The target was a response regulator from Myxococcaceae, or possibly a single domain of it.

Target sequence: MPTRMLIVEDEASLRWALNRYFTLRGYEVICAENIAEALETVSVAKTPFHVVLTDLHFEGRSCEDGLELVKCLKPLMPQLRFILLTASLEEDLRERARTAGVDVALVKPQRLPTLESYIAAFTSPAQLSAPESMPAAS

Starting minibinder sequence: QEEKRRKVEEAVEKLRDMDEESIIEEAKKFSKDTLKDIFEYALENGDPEYRRIADVIVMLFWRA

Here is the predicted structure of the unmutated complex.
Amino acid sequence: MPTRMLIVEDEASLRWALNRYFTLRGYEVICAENIAEALETVSVAKTPFHVVLTDLHFEGRSCEDGLELVKCLKPLMPQLRFILLTASLEEDLRERARTAGVDVALVKPQRLPTLESYIAAFTSPAQLSAPESMPAAS
Amino acid sequence: QEEKRRKVEEAVEKLRDMDEESIIEEAKKFSKDTLKDIFEYALENGDPEYRRIADVIVMLFWRA
Repeated sequence: MPTRMLIVEDEASLRWALNRYFTLRGYEVICAENIAEALETVSVAKTPFHVVLTDLHFEGRSCEDGLELVKCLKPLMPQLRFILLTASLEEDLRERARTAGVDVALVKPQRLPTLESYIAAFTSPAQLSAPESMPAAS
Repeated sequence: QEEKRRKVEEAVEKLRDMDEESIIEEAKKFSKDTLKDIFEYALENGDPEYRRIADVIVMLFWRA
């Protein structure tokens, strides 16, 4: 079964490009433009998502919508993995992300193969014991 | 349609021979719509060299 991923990104060109890349790589990709749409998408899904890739900030909203998304979903779906993308990653934010349940926090911009390596590590059968690959990006 | 496709193919072939720094500088000359066309063409071919072009274009979208 293909890995199902949710991409939460408000910039249309980037959202489109990420969708195209991961779809071609064999992922089942669903996109959302904001956290309200992301929450609705997850709540009505008939097949569970494996990973959410979200920005920290979205235009026209309060500061840290991406962390709010994680805080809302992770307690309800503990197996759901979260990659948080941010313009800067200070120690205070890193700790708040860890506490919220973010699995990987990454500074933008990111290379597509690097993003894919994190996602693949989450879904590998031998997998979840390879957290050493995460510290280099955080 | 065919002329647009041909121009995109020319751009991709030019870019695939460049190093990353050169690709970045050349790609900045294209409109966002043209960059999307180049990106899709590069991905459809599956060649590692074309994927490198696609990766650079995504990095430009991050910065825009």

All structures and outcomes here were computed from modelled complexes, and none was measured.

The first design, E20D, left the modelled interaction essentially unchanged. Glu20, in the binder's second helix, had formed a salt bridge with Arg111 in a target loop, and the shorter aspartate formed it too. Charge seemed to matter more here than reach. The starting sequence remained the parent sequence.

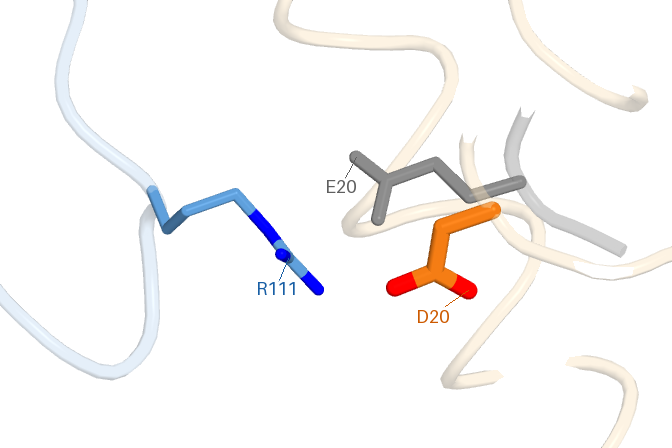
E20D beside target Arg111, with the old side chain in gray, the new one in orange and target residues in blue. Here and below, any dashes link polar atoms that lie close in one sampled model; a bond that most other predictions lack is treated as absent in the text.

F39Q was predicted to destabilize the complex. Phe39, in the binder's third helix, had rested against Trp16 and Ala17 on a target helix. Glutamine stayed against Ala17 and hydrogen-bonded to its backbone, but lost Trp16. A polar bond was probably poor compensation for an aromatic ring on this nonpolar patch, and the edit was dropped.

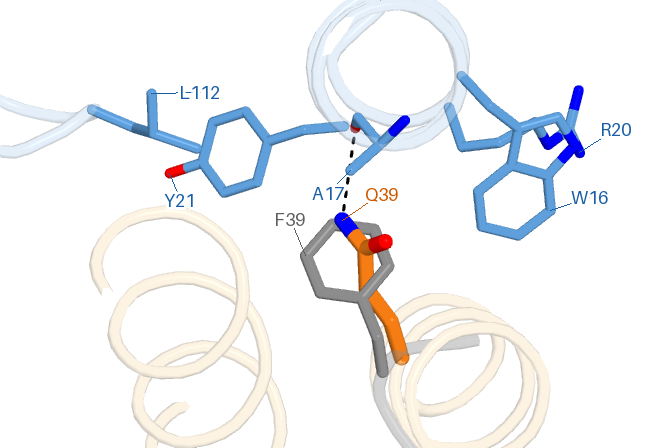
F39Q with target Trp16, Ala17, Arg20, Tyr21 and Leu112.

With L43F, the modelled interface deteriorated. One turn further along the third helix, Leu43 had fitted against the target's Arg20, Tyr21 and Leu24, whereas phenylalanine reached only the latter two. The salt bridge from binder Lys32 to target Glu11 also disappeared, as did the hydrogen bond from binder Asp55 to the backbone of target Leu112. The rigid ring may have fitted less neatly than branched leucine.

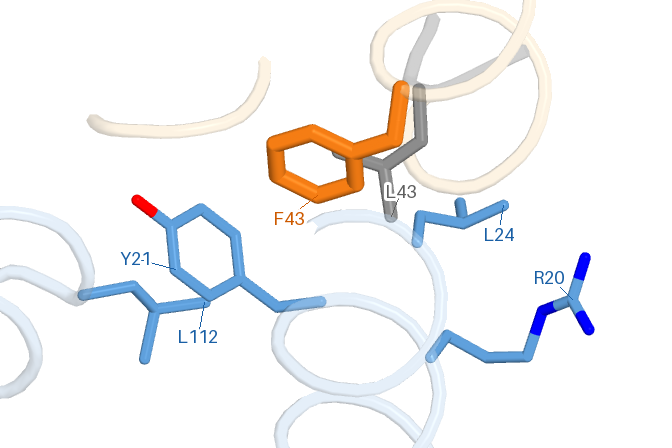
L43F among target Arg20, Tyr21, Leu24 and Leu112.

The F39D design was expected to be a weaker binder. Aspartate still touched target Trp16 and made a salt bridge with Arg20, but it left Ala17, and the binder shifted on the target. Binder Glu20 and Lys32 lost their salt bridges to Arg111 and Glu11. The new charge pair evidently did not make up for the missing ring and the displaced contacts.

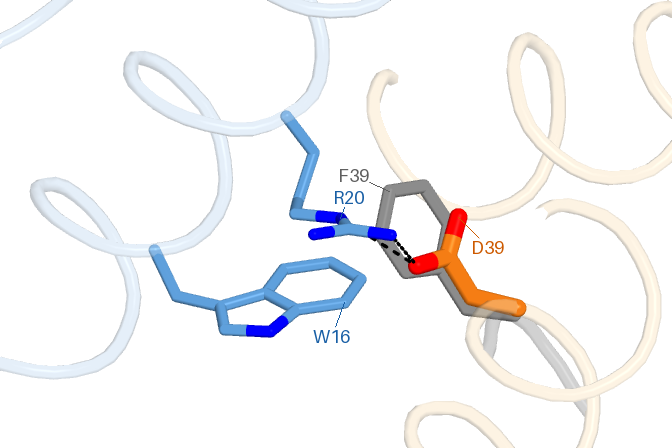
F39D near target Trp16 and Arg20, with the old binder superimposed on the new pose.

F61K underperformed in silico. Phe61, in the binder's fourth helix, had covered the target's Ser13, Leu14 and Ala17. Lysine lay along Leu14 and Ala17 and hydrogen-bonded to Ser13, while binder Lys32 lost its bridge to Glu11 and binder Lys36 left Ser13. A flexible, charged chain was probably a poor cover for this largely nonpolar surface.

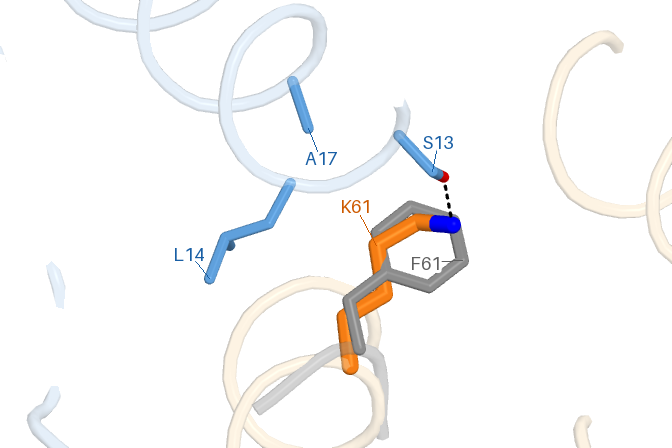
F61K against target Ser13, Leu14 and Ala17.

The modelled interaction also got weaker with F61H. Histidine kept a ring against target Ser13 and Leu14 but fell short of Ala17, and the same contacts of binder Lys32 and Lys36 were lost. Together, the two substitutions suggested that this position needed the hydrophobic bulk of phenylalanine.

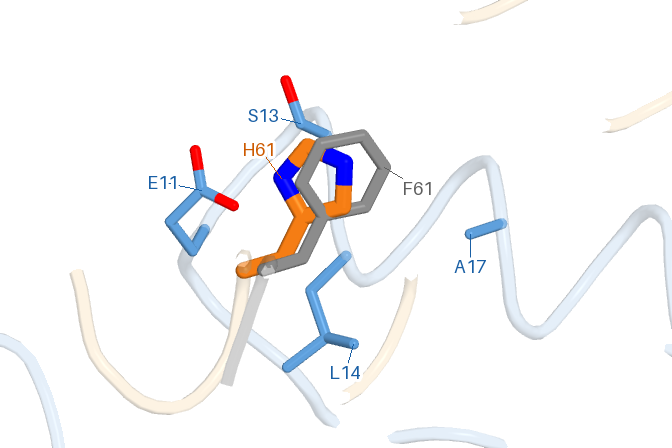
F61H with target Glu11, Ser13, Leu14 and Ala17.

D55W was predicted to stabilize the complex. Asp55, in the binder's fourth helix, had made a salt bridge with target Arg111 and a hydrogen bond to the Leu112 backbone. Tryptophan gave up both, but spread across Tyr21, Arg111, Leu112 and Pro113. Elsewhere, binder Phe39, Arg51 and Met59 gained contacts with target Arg20, Tyr21 and Gln110, respectively. Burying this broad surface was probably worth more than the polar bonds, especially as binder Glu20 still paired with Arg111. This design became the parent sequence.

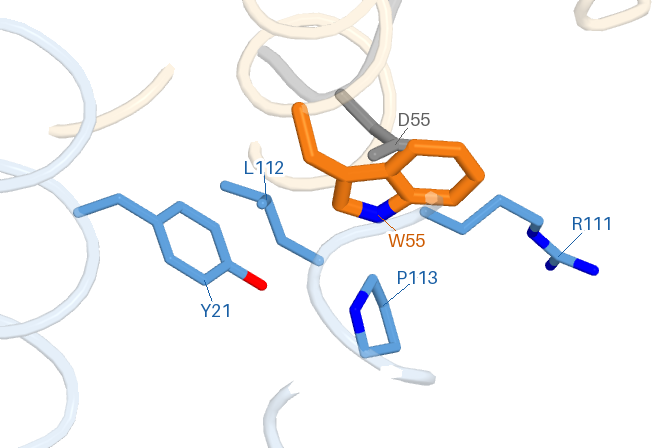
D55W among target Tyr21, Arg111, Leu112 and Pro113.

On the new parent sequence, F39L was expected to be a much weaker binder. Leucine retained target Trp16 and Ala17 but missed Arg20, which Phe39 now reached, and binder Phe61 came away from Ser13. Hydrophobicity alone seemed insufficient at position 39, where the size and flat face of the ring probably counted as well.

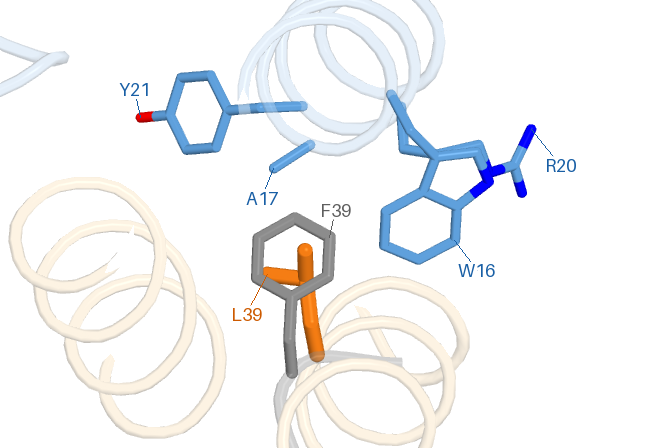
F39L with target Trp16, Ala17, Arg20 and Tyr21.

L43M underperformed the parent sequence in silico. Like phenylalanine before it, methionine touched the target's Tyr21 and Leu24 but not Arg20. Since a rigid and a flexible replacement lost the same contact, leucine's branched shape may have been what let it meet all of these neighbours.

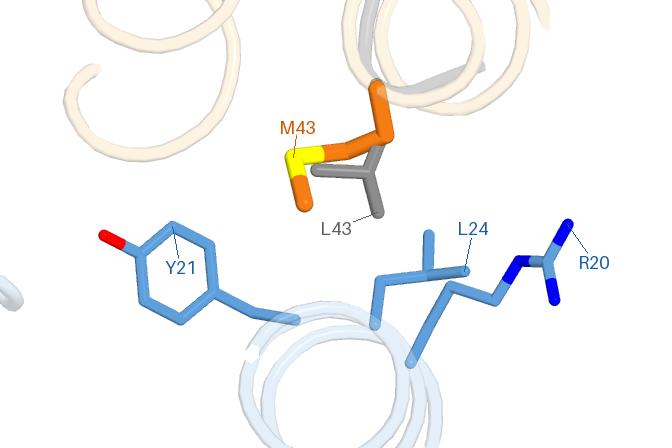
L43M beside target Arg20, Tyr21 and Leu24.

E40Y was predicted to destabilize the complex severely. Glu40, in the binder's third helix, had leaned on target Trp16 and Arg20 and formed a salt bridge with the arginine. With tyrosine, the binder could not be placed reliably, so no new contacts could be read. Loss of the charge pair and added bulk were both plausible causes.

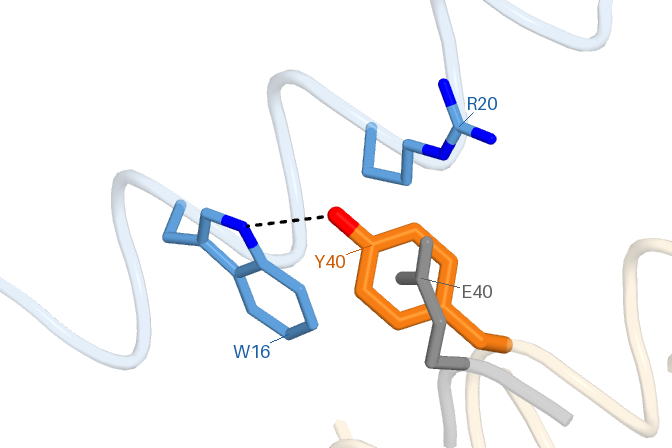
E40Y with target Trp16 and Arg20.

The modelled interaction got far weaker with E20R. This edit replaced the acidic partner of target Arg111 with another positive charge, and the position of the binder became uncertain. Repulsion in place of attraction was a likely explanation, although no dependable structure was available to show it.

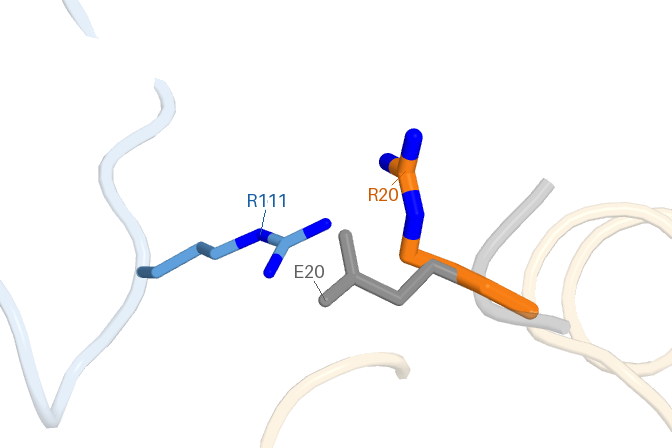
E20R near target Arg111.

With W55Y, the modelled interface deteriorated sharply. Tyrosine kept tryptophan's contacts with target Tyr21, Leu112 and Pro113, but not with Arg111. Binder Met59 also lost Gln110 and Arg111, and binder Arg51 lost Tyr21. The larger indole ring apparently spanned the gap between the target's helix and loop in a way that a single ring could not, so Trp55 stayed.

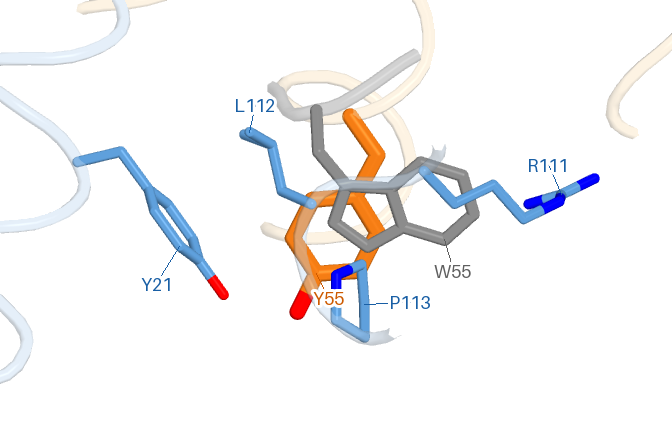
W55Y among target Tyr21, Arg111, Leu112 and Pro113.

M59W underperformed by a wide margin in silico. Met59, one turn beyond Trp55 in the binder, had followed the target loop along Pro109, Gln110 and Arg111, while tryptophan touched only Pro109. A larger residue thus covered less of the loop, probably because it could not bend along it as methionine did.

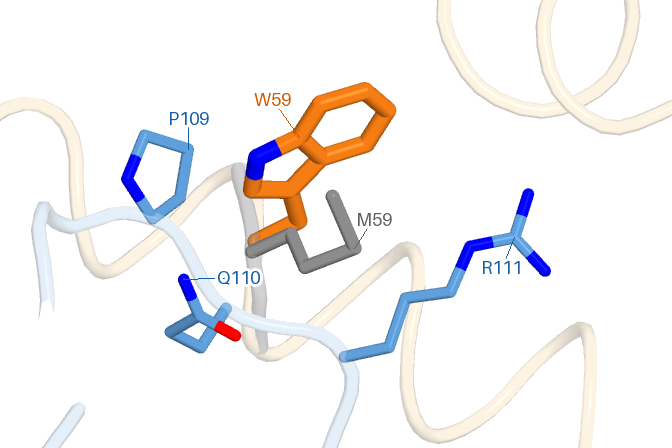
M59W beside target Pro109, Gln110 and Arg111.

The F39Y design was expected to be a far weaker binder. Tyrosine stayed against target Trp16 and Ala17 and added a hydrogen bond to the Ala17 backbone, but lost Arg20. Binder Trp55 also parted from Tyr21 and Leu112, and binder Arg51 from Tyr21. Accommodating the hydroxyl may have disturbed the nearby packing. As with glutamine, a bond to this backbone brought no predicted net benefit.

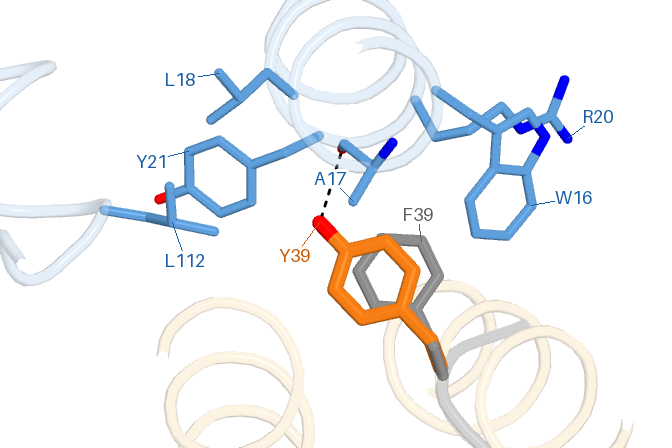
F39Y with target Trp16, Ala17, Leu18, Arg20, Tyr21 and Leu112.

E20S was predicted to destabilize the complex greatly. The small, neutral serine made no consistent contact with the target, leaving Arg111 without the salt bridge from this position. Aspartate had been tolerated earlier, whereas arginine and serine were not, which pointed to a need for negative charge. Simply avoiding repulsion was apparently not enough.

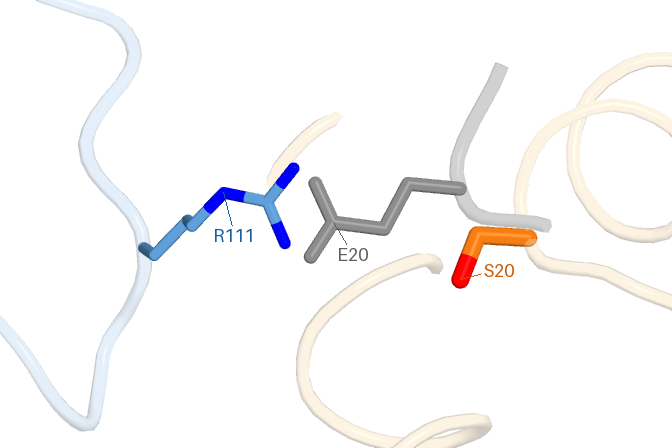
E20S near target Arg111.

With V58P, the modelled interface improved. Val58, in the binder's fourth helix, had touched target Leu112, and proline touched both Leu112 and Ala17. Binder Trp55 gained a backbone-to-backbone hydrogen bond with Leu112, and binder Arg63 a salt bridge with target Asp10. Binder Arg51 no longer sat near the like-charged Arg25 of the target, though it also left Tyr21, and binder Phe39 left Arg20.

Proline usually strains a helix because it lacks a backbone amide hydrogen. Here it may have adjusted the helix to seat it better against the target, although the individual contact changes could not be weighed separately. V58P was carried forward with D55W in the parent sequence.

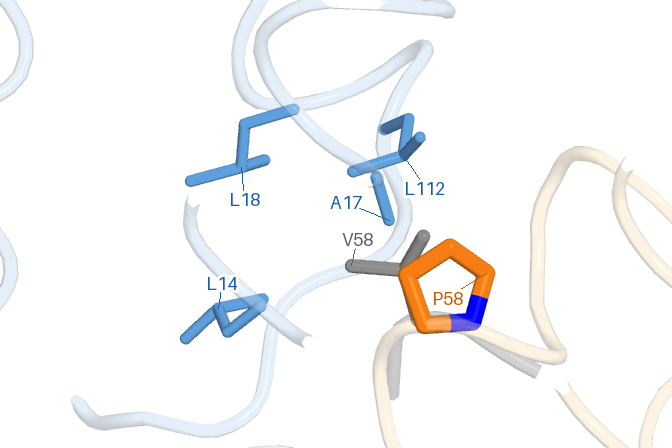
V58P with target Leu14, Ala17, Leu18 and Leu112.

W62Q left the modelled interaction about as strong as before. Trp62, just past the binder's fourth helix, had contacted target Leu14, Leu85, Lys108, Pro109, Gln110 and Leu115. Glutamine lost Leu85 and Leu115, kept Leu14, Lys108 and Pro109, and hydrogen-bonded to the Gln110 backbone. That bond may have offset the lost packing. With no clear gain, the parent sequence retained tryptophan.

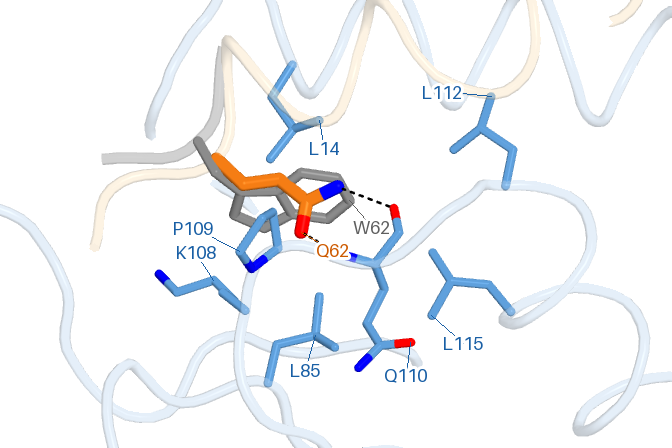
W62Q among target Leu14, Leu85, Lys108, Pro109, Gln110, Leu112 and Leu115.

F39L, tested again with Pro58 present, underperformed heavily in silico. This time leucine and phenylalanine touched the same target residues, Trp16 and Ala17, and binder Trp62 even gained Leu112. The contacts did not explain the result, but it agreed with the earlier preference for phenylalanine.

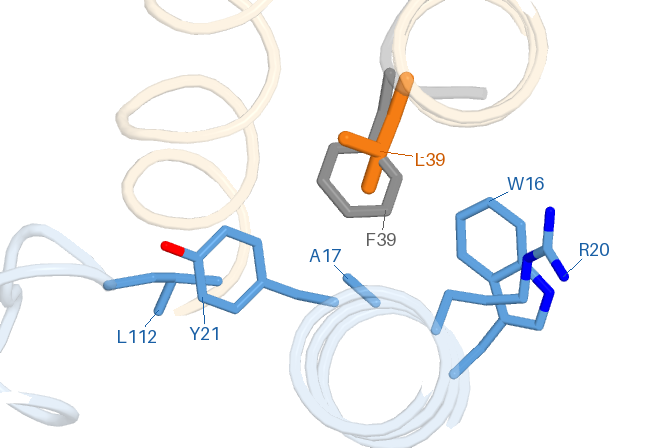
F39L in the Pro58 background, with target Trp16, Ala17, Arg20, Tyr21 and Leu112.

The best design overall was D55W+V58P. It had a confidently modelled interface and was expected to be a much stronger binder than the starting sequence.

Final minibinder sequence: QEEKRRKVEEAVEKLRDMDEESIIEEAKKFSKDTLKDIFEYALENGDPEYRRIAWVIPMLFWRA

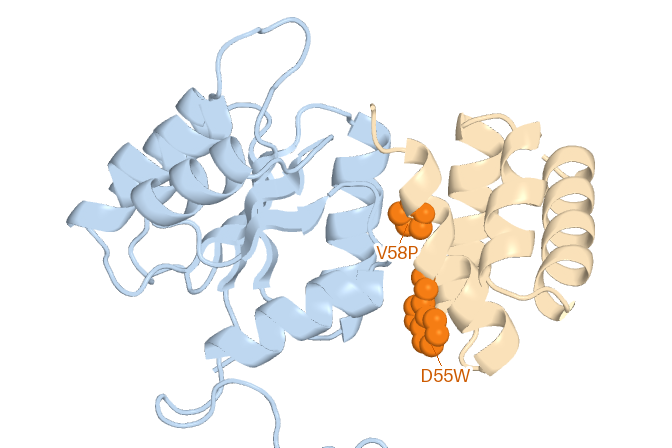
The whole final complex, with the target in pale blue, the binder in pale orange and the side chains changed by D55W+V58P as orange spheres.

The predictions favored a binder that covered the target helix from Ser13 to Leu24, together with the stretch from Lys108 to Pro113, using closely fitted nonpolar side chains. On the binder, this meant phenylalanine at 39 against target Trp16 and Ala17, leucine at 43 against Arg20, Tyr21 and Leu24, and phenylalanine at 61 over Ser13, Leu14 and Ala17. It also meant tryptophan at 55 between Tyr21 and Pro113, proline at 58 between Ala17 and Leu112, and flexible methionine at 59 along the loop. Position 62 accepted either tryptophan or glutamine.

Around this core, the predictions favored acidic partners for the target's arginines: glutamate or aspartate at binder position 20 for Arg111, and glutamate at 40 for Arg20. They disfavored removing those charges, placing polar groups at 39 or 61, shrinking the rings at 39 or 55, and substituting longer or bulkier side chains at 43 or 59.